# Designing a Minibinder Against an ArsR Family Regulator

The target is a DNA-binding transcriptional regulator of the ArsR family, from Actinomycetota.

Target sequence: MAMISPDVDHEDDARSPDDAALTAPTAALFRALGDPGRLTMLRHLFTGEHAVRELTDHLGLAQSTVSAHLACLRDCGLVTVRQRGRSSIYSIADPGRLATLVGAAEDLLRGGSDPAACGHLAGDGR

Starting minibinder, 63 residues: SELERFKDMLERNYDKPVRKYEEAVKENGPDPKKEKYMKKLEKNYKKQMKKVEKEIEEEEAAQ

Modelled complex:
């Protein structure tokens, strides 16, 4: 009975959870990462934690925009939040695993893909 | 290793904003708001880099 998603935290790579059950969550994760604004937000968080106001002030974006990006990333489990006084402080939940994922994606782009040839970049660059 | 990948990612996401700001200073002079953000970025980077380098050292010593 080790195929139900709530108990994945006890499993090693030797036996993956049901691959079909992970398709929709994995797709949702990539949709969260596939937004340039959210990816930019994650890049700022790789160096460490930030309060929402630090990001809005630096990026020149509305607070509602930054908060929506951070909420999406939090709902997908990519970032966590803690309180420091009245400030909400965001950080990457698992920086090592996220760096591995992003690095592997970049390796694929360098390893034979031409990023400029991807039609999705041209259509989604906005 | 995964730790080495994280270290590389940390360095790249620090170096690029630093270079961009240094170029902006040469063209337009310092900007107090951006200076404050860049100091926070540097503080975060040093803290994270110290931690990851210690973890790499511990991993190597355990081999």
């Amino acid at each position: 009975m080790a195929m139900i998603s709530p108990d994945v935290d006890h499993e090693d790579d030797a036996r993956s959870p049901d691959d079909a059950a992970l398709t929709a969550p994995t797709a949702a994760l990539f949709r969260a990462l596939g937004d340039p604004g959210r990816l930019t937000m994650l890049r700022h968080l790789f160096t460490g934690e930030h309060a929402v106001r630090e990001l809005t002030d630096h990026l020149g974006l509305a607070q509602s925009t930054v908060s929506a990006h951070l909420a999406c990333l939090r709902d997908c489990g990519l970032v966590t939040v803690r309180q420091r006084g009245r400030s909400s402080i965001y950080s990457i939940a698992d920086p090592g695993r996220l760096a591995t994922l992003v690095g592997a994606a970049e390796d694929l782009l360098r390893g034979g893909s031409d990023p400029a040839a991807c039609g999705h970049l041209a259509g989604d660059g906005r | 290793s995964e730790l080495e990948r994280f270290k590389d990612m940390l360095e790249r996401n620090y170096d690029k904003p630093v270079r961009k700001y240094e170029e902006a200073v040469k063209e337009n002079g310092p900007d107090p708001k951006k200076e404050k953000y860049m100091k926070k970025l540097e503080k975060n980077y040093k803290k994270q880099m110290k931690k990851v380098e210690k973890e790499i050292e511990e991993e190597e010593a355990a081999q």

The site on the target has two adjoining parts. One is a largely nonpolar patch formed by Phe46, Pro95, Gly96, Ala99 and Val102, bordered by Arg43, Thr100, Glu106 and Asp107. The other is more polar and includes His44, Thr47, the loop from Gly48 to His50, Glu54 and His58. Helix 1 of the binder covers the first part and helix 2 the second.

All structures here are computer models, and every effect on binding is predicted from them rather than measured. Each trial alters the best design so far, called the current lead, and its substitutions are carried forward only if they improve on it.

## The surroundings of target Phe46 and Thr47

Trial 1 changes binder tyrosine 45 to isoleucine, and the predicted effect is unfavorable for binding. Tyr45, on helix 2, only grazes target Thr47, yet the variant cannot be placed reliably on the target. So slight a contact does not explain the loss.

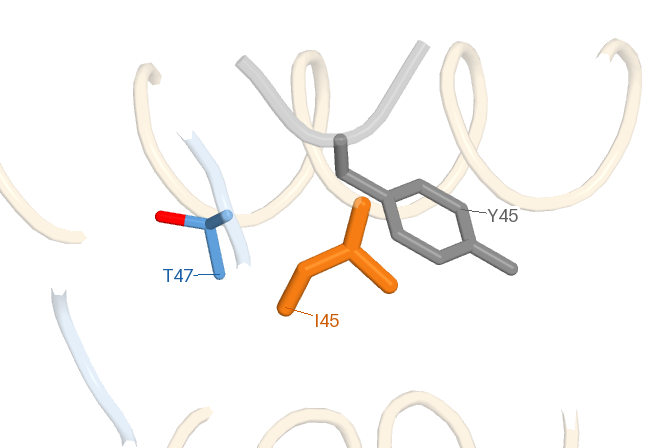
Binder tyrosine 45 (gray) to isoleucine (orange), with target Thr47 (blue). In every panel, a dashed line is a polar contact in that particular model; the text goes by what most predictions agree on, which may be fewer bonds.

With phenylalanine 6 to isoleucine and asparagine 44 to tyrosine, in trial 2, the binder is expected to bind less tightly. On helix 1, Phe6 rests against target Phe46, Pro95, Gly96 and Ala99. On helix 2, Asn44 lies against target Thr47 and Gly48 and hydrogen bonds to the backbone of Glu49. Both helices are thus altered at the interface, and no dependable model of the complex emerges.

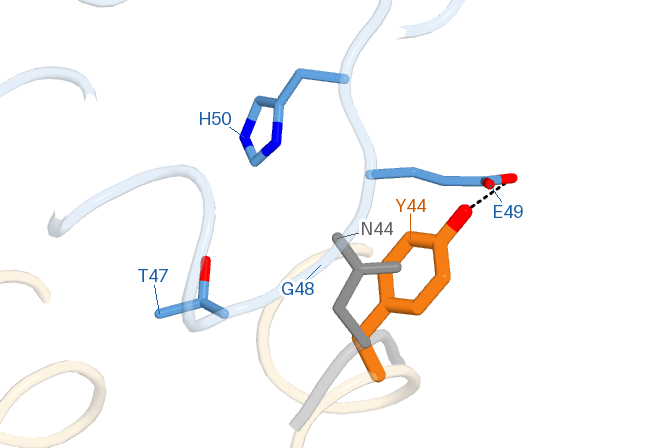
Binder asparagine 44 to tyrosine, with target Thr47, Gly48, Glu49 and His50.

Trial 3 pairs binder phenylalanine 6 to isoleucine with asparagine 44 to threonine, and the prediction reads as a probable loss in affinity. Threonine is small and polar, unlike the bulky tyrosine, but the binding mode is again uncertain. Losing the aromatic ring beside target Phe46 is a plausible common cause, although neither trial isolates it.

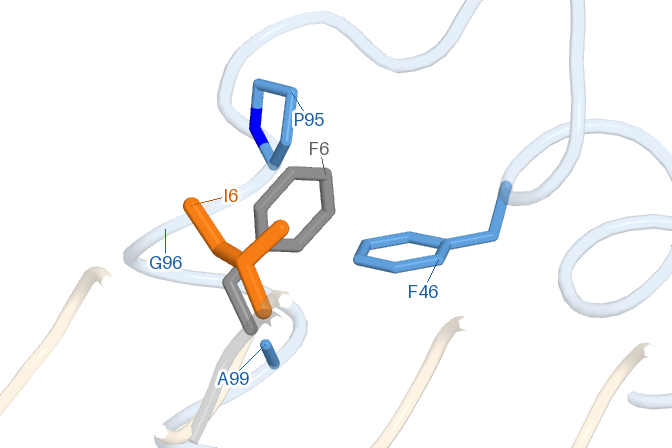
Binder phenylalanine 6 to isoleucine, with target Phe46, Pro95, Gly96 and Ala99.

Trial 4 changes binder arginine 12 to asparagine, and computed binding strength seems level with the current lead. Arg12, on helix 1, forms a salt bridge with target Glu106 but also sits near the positive charge of target Arg110. Asn12 makes no lasting contact. An attraction and a repulsion disappear together and may roughly cancel. Arg12 stays.

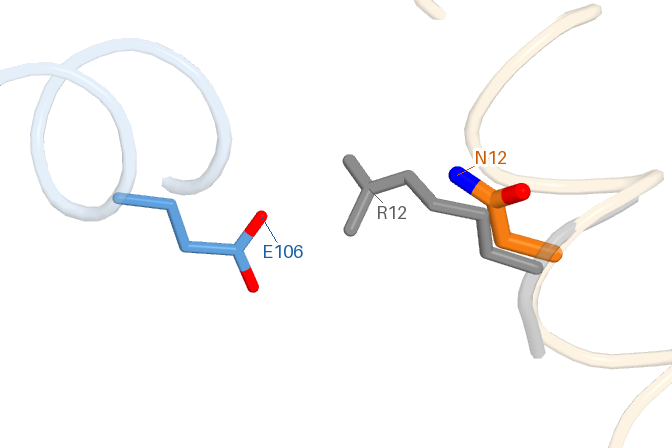
Binder arginine 12 to asparagine, with target Glu106.

Owing to asparagine 13 to leucine and tyrosine 14 to leucine, both on binder helix 1, the complex in trial 5 is predicted to weaken. Asn13 hydrogen bonds to target Arg43 and touches Phe46, while binder Tyr14 just brushes target Thr47. A leucine side chain cannot supply that hydrogen bond, but the variant's placement is too uncertain to show what happens instead.

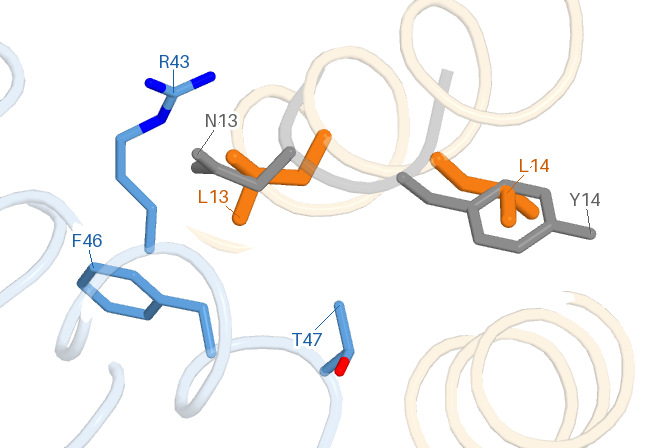
Binder asparagine 13 and tyrosine 14 to leucines, with target Arg43, Phe46 and Thr47.

Trial 6 changes binder lysine 40 to threonine and glutamine 48 to phenylalanine, and the modelled effect is unfavorable for binding. On helix 2, Lys40 forms a salt bridge with target Glu54, and Gln48 skims target Phe46, Thr47 and Gly48. The variant has no well-defined bound position. Either the missing charge or the added bulk could be responsible.

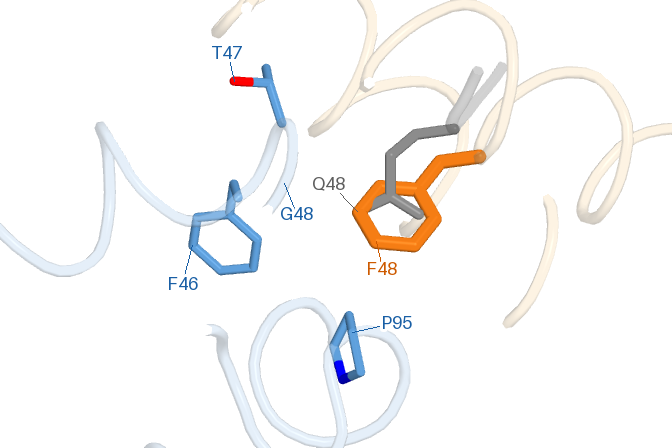
Binder glutamine 48 to phenylalanine, with target Phe46, Thr47, Gly48 and Pro95.

## The edges of the nonpolar patch

With glutamate 2 to aspartate and lysine 20 to glutamate, in trial 7, the binder is expected to bind more tightly. Near the start of helix 1, Glu2 hardly meets target Thr100, whereas the shorter Asp2 hydrogen bonds to it and settles against target Gly96 and Arg97. Binder Arg5 gains contact with target Ala99 and Gly103, while binder Phe6 leaves Ala99 and binder Asn13 loses its hydrogen bond to target Arg43.

Binder position 20 has no persistent target contact in either form, so Asp2 is the likelier contributor, though the charge reversal may also matter. Both substitutions enter the current lead.

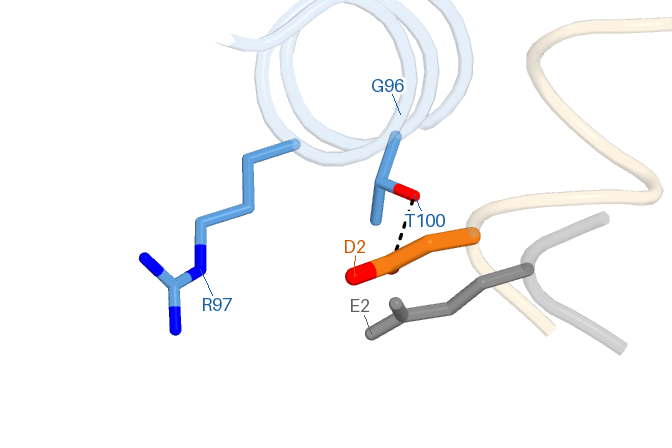
Binder glutamate 2 to aspartate, with target Gly96, Arg97 and Thr100.

Trial 8 combines binder aspartate 2 to glutamate with asparagine 13 to histidine, and the prediction is probably a large loss in affinity. The first lengthens the side chain that bonds to target Thr100, and the second puts a ring where asparagine meets target Arg43 and Phe46. No trustworthy bound arrangement results, and the two effects cannot be separated.

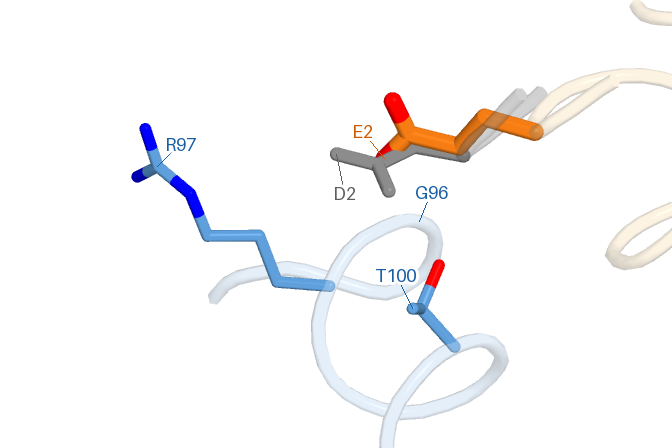
Binder aspartate 2 to glutamate, with target Gly96, Arg97 and Thr100.

Trial 9 changes binder glutamine 48 to asparagine, and predicted binding strength seems higher than for the current lead. Gln48 by now leans on target Gly48, whereas Asn48 hydrogen bonds to the backbone of target Thr47. The amide is the same, but a side chain one methylene shorter apparently positions it better and has less flexibility to lose on binding. Asn48 is kept.

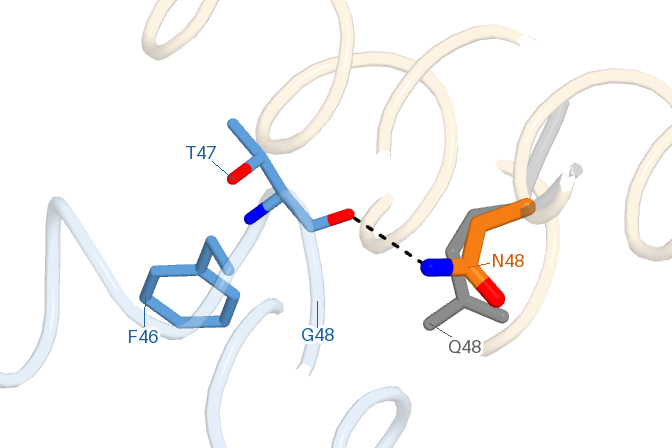
Binder glutamine 48 to asparagine, with target Phe46, Thr47 and Gly48.

Owing to binder phenylalanine 6 to valine and asparagine 13 to tyrosine, the complex in trial 10 is predicted to weaken greatly. Val6 still touches target Phe46 but no longer reaches Pro95. Tyr13 keeps the contacts with target Arg43 and Phe46 and adds a hydrogen bond to Glu106, while binder Asn44 slips off target Thr47. The new bond seems unable to offset the poorer packing.

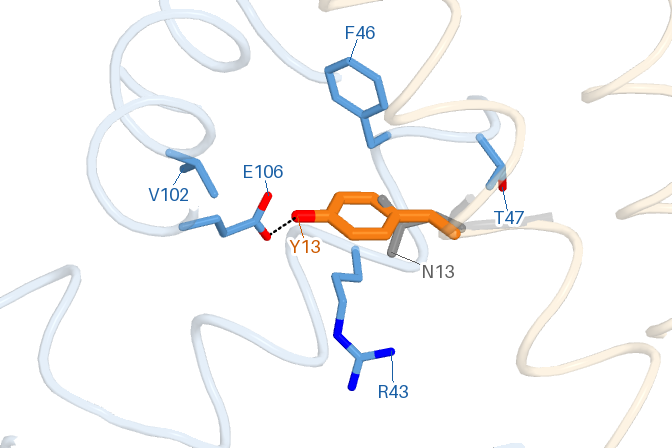
Binder asparagine 13 to tyrosine, with target Arg43, Phe46, Val102 and Glu106.

## The target's histidines and Thr47

Trial 11 changes binder tyrosine 37 to phenylalanine and leucine 41 to glutamate, both on helix 2, and the computed effect is favorable for binding. Without the hydroxyl, Phe37 gives up a hydrogen bond to target His44, but it still packs against His44, His50 and His58 and now meets Glu54. Leu41 simply touches target Thr47, whereas Glu41 contacts and hydrogen bonds to both Thr47 and His50. Binder Tyr14 also closes onto target Thr47.

A carboxylate plausibly suits these hydrogen bond donors better than leucine does, but the gain belongs to the pair, and both are carried forward.

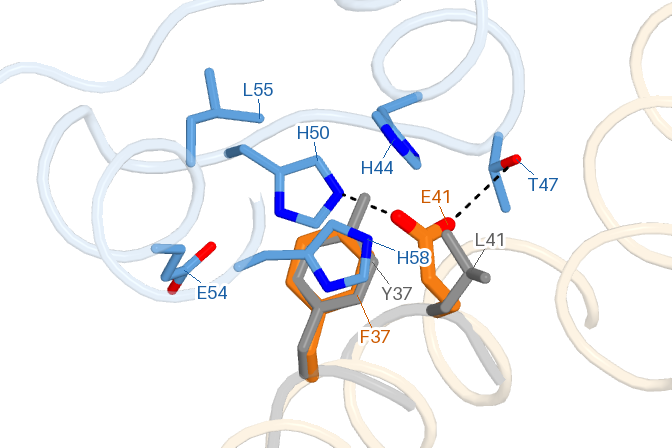
Binder tyrosine 37 to phenylalanine and leucine 41 to glutamate, with target His44, Thr47, His50, Glu54 and His58.

With leucine 10 to threonine, in trial 12, the binder is expected to bind less tightly. On helix 1, Leu10 packs against target Thr47, and Thr10 trades this for a hydrogen bond to the backbone of target Phe46. Binder Asn48 bonds to that backbone too, and binder Glu41 shifts a bond from target Thr47 to His44. Leucine's nonpolar cover may be worth more than added hydrogen bonds, which must first displace water.

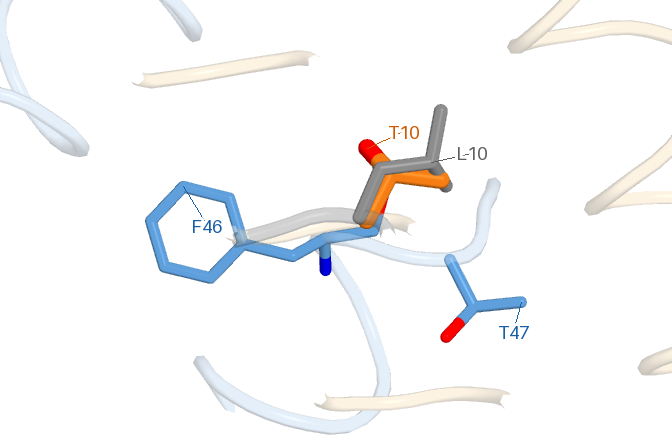
Binder leucine 10 to threonine, with target Phe46 and Thr47.

For trial 13, binder glutamate 41 to lysine, the prediction suggests no real difference in affinity. Lys41 hydrogen bonds to target His44 and Thr47 and abandons His50. Binder Lys33 gains contact with target Asp57, while binder Tyr14 and Asn44 lose theirs with target Thr47. Tolerance of a charge reversal suggests that hydrogen bonding matters more here than the sign of the charge. Glu41 stays.

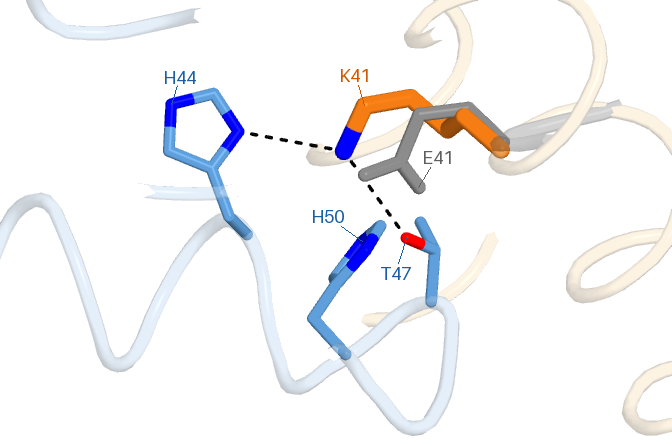
Binder glutamate 41 to lysine, with target His44, Thr47 and His50.

## Helix 1 against target Arg43, Phe46 and Pro95

Owing to binder phenylalanine 6 to tyrosine and asparagine 13 to serine, the complex in trial 14 is predicted to strengthen. Tyr6 preserves the ring's contacts with target Phe46 and Pro95. The small Ser13 leaves target Phe46 but stays against Arg43 and hydrogen bonds to its backbone. Binder Glu41 meanwhile moves a bond from target Thr47 to His44. Adding a backbone bond while keeping the aromatic packing may explain the gain, and both substitutions join the current lead.

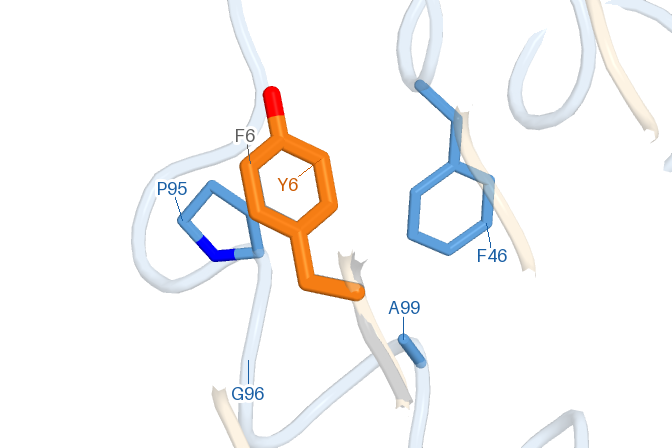
Binder phenylalanine 6 to tyrosine, with target Phe46, Pro95, Gly96 and Ala99.

Trial 15 changes binder tyrosine 6 to isoleucine, and the predicted effect is unfavorable for binding. Ile6 touches target Phe46, Pro95 and Gly96, and binder Met9, Leu10 and Ser13 pick up contacts with target Leu98, Phe46 and Arg43, respectively. However, binder Asp2 loses its hold on target Gly96, Arg97 and Thr100. The branched side chain may reseat helix 1 at the expense of its first turn.

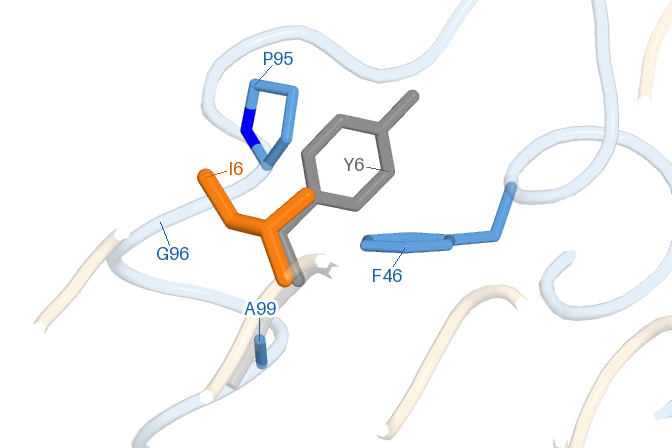
Binder tyrosine 6 to isoleucine, with target Phe46, Pro95, Gly96 and Ala99.

With tyrosine 6 to tryptophan and serine 13 to tyrosine, in trial 16, the binder is expected to bind less tightly. Trp6 keeps target Pro95 but loses Phe46. Tyr13 lies against target Arg43 and Phe46 and bonds to Glu106 in place of the Arg43 backbone. Binder Arg5 gains a bond to the backbone of target Gly103, and binder Arg12 escapes the like charge of target Arg43. Despite these compensations, one or both large rings probably fit poorly.

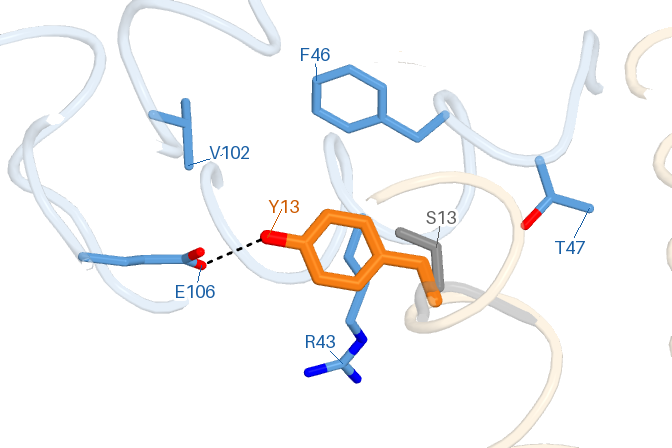
Binder serine 13 to tyrosine, with target Arg43, Phe46, Val102 and Glu106.

## Helix 2 across the polar surface

Trial 17 changes binder phenylalanine 37 to threonine, and the prediction points to a large loss in affinity. The ring spans target His44, His50, Glu54 and His58, whereas Thr37 reaches only His58. Binder Glu41 releases target His44 and bonds to Thr47 and His58, and binder Lys34 loses a bond to the backbone of target His58. This surface appears to need a broad, flat side chain.

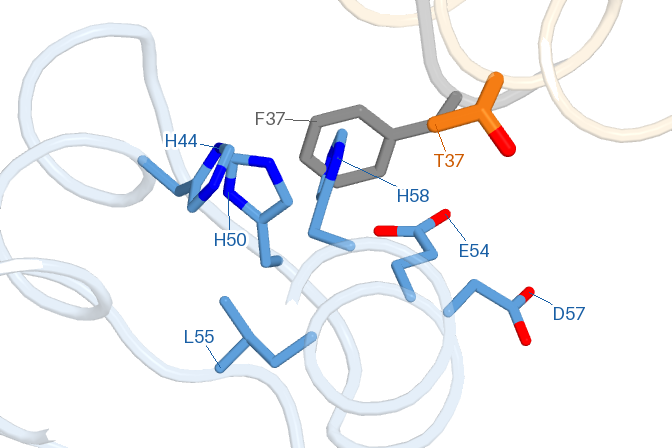
Binder phenylalanine 37 to threonine, with target His44, His50, Glu54 and His58.

Trial 18 combines binder aspartate 2 to glutamate with glutamate 41 to lysine, and modelled binding strength seems lower than for the current lead. Glu2 still touches target Gly96 and Arg97, but it loses the Thr100 bond and approaches the negative charge of target Asp94. Lys41 bonds to target His44 and Thr47 instead of His44 and His50. Binder Ser13 loses its backbone bond to target Arg43, and binder Asn44 leaves target Thr47. Since Lys41 alone is neutral in an earlier lead, suspicion falls mainly on Glu2.

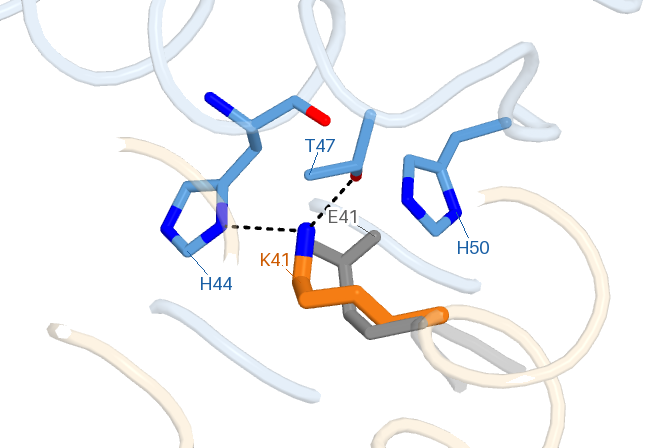
Binder glutamate 41 to lysine, with target His44, Thr47 and His50.

Owing to binder glutamate 41 to lysine and asparagine 48 to glutamine, the complex in trial 19 is predicted to weaken sharply. Lys41 again gives up target His50, and Gln48 only grazes target Thr47 and Gly48, without the backbone bond. Binder Tyr14 and Asn44 also lose target Thr47, although binder Tyr6 gains a bond to the backbone of target Phe46. Losses concentrated around target Thr47 may compound one another.

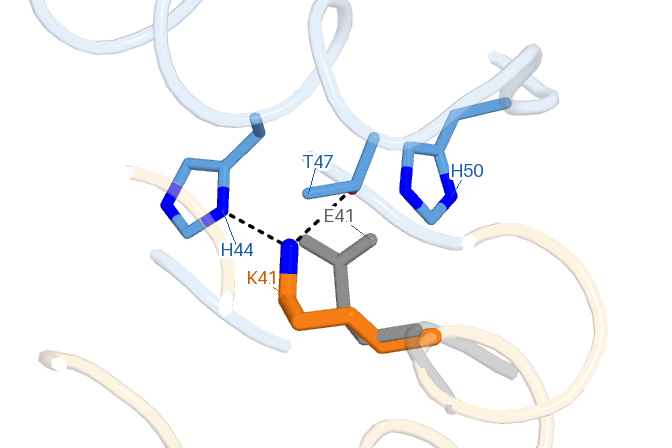
Binder glutamate 41 to lysine, beside target His44, Thr47 and His50.

## The interface as a whole

The best design is the one from trial 14. It is predicted to bind far better than the starting design, and its interface is modelled with confidence. Its new residues are Asp2, Tyr6, Ser13, Glu20, Phe37, Glu41 and Asn48.

Final sequence: SDLERYKDMLERSYDKPVREYEEAVKENGPDPKKEKFMKKEEKNYKKNMKKVEKEIEEEEAAQ

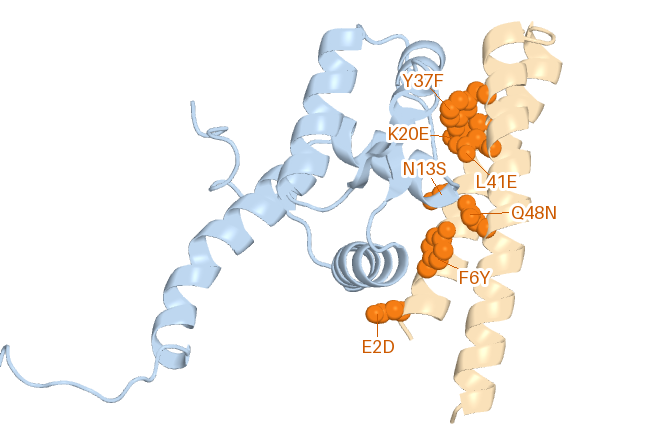
The final complex, with the target pale blue, the binder pale orange and the substituted side chains as orange spheres.

On binder helix 1, the predictions favor a nonpolar center flanked by short polar residues. Position 6 suits tyrosine or phenylalanine against target Phe46 and Pro95, and position 10 suits leucine against target Thr47. On either side, aspartate at 2 bonds to target Thr100 and serine at 13 to the backbone of target Arg43, though neither is tested alone.

On helix 2, they favor an aromatic ring at 37 across the target's histidines, a long hydrogen-bonding side chain such as glutamate at 41, and asparagine at 48 for the backbone of target Thr47. Binder Met9 on the nonpolar patch, Asn44 on the loop, and the salt bridges from Arg5 and Lys40 to target Asp107 and Glu54 complete the main contacts, although their individual worth is untested.

The predictions disfavor isoleucine at binder position 6 and threonine at 10 or 37. On the weaker evidence of paired substitutions, they also disfavor valine or tryptophan at 6, bulky residues at 13 and replacement of Asn44. At positions 2 and 48, they favor the shorter of two chemically similar side chains, since a single extra methylene costs the modelled hydrogen bond.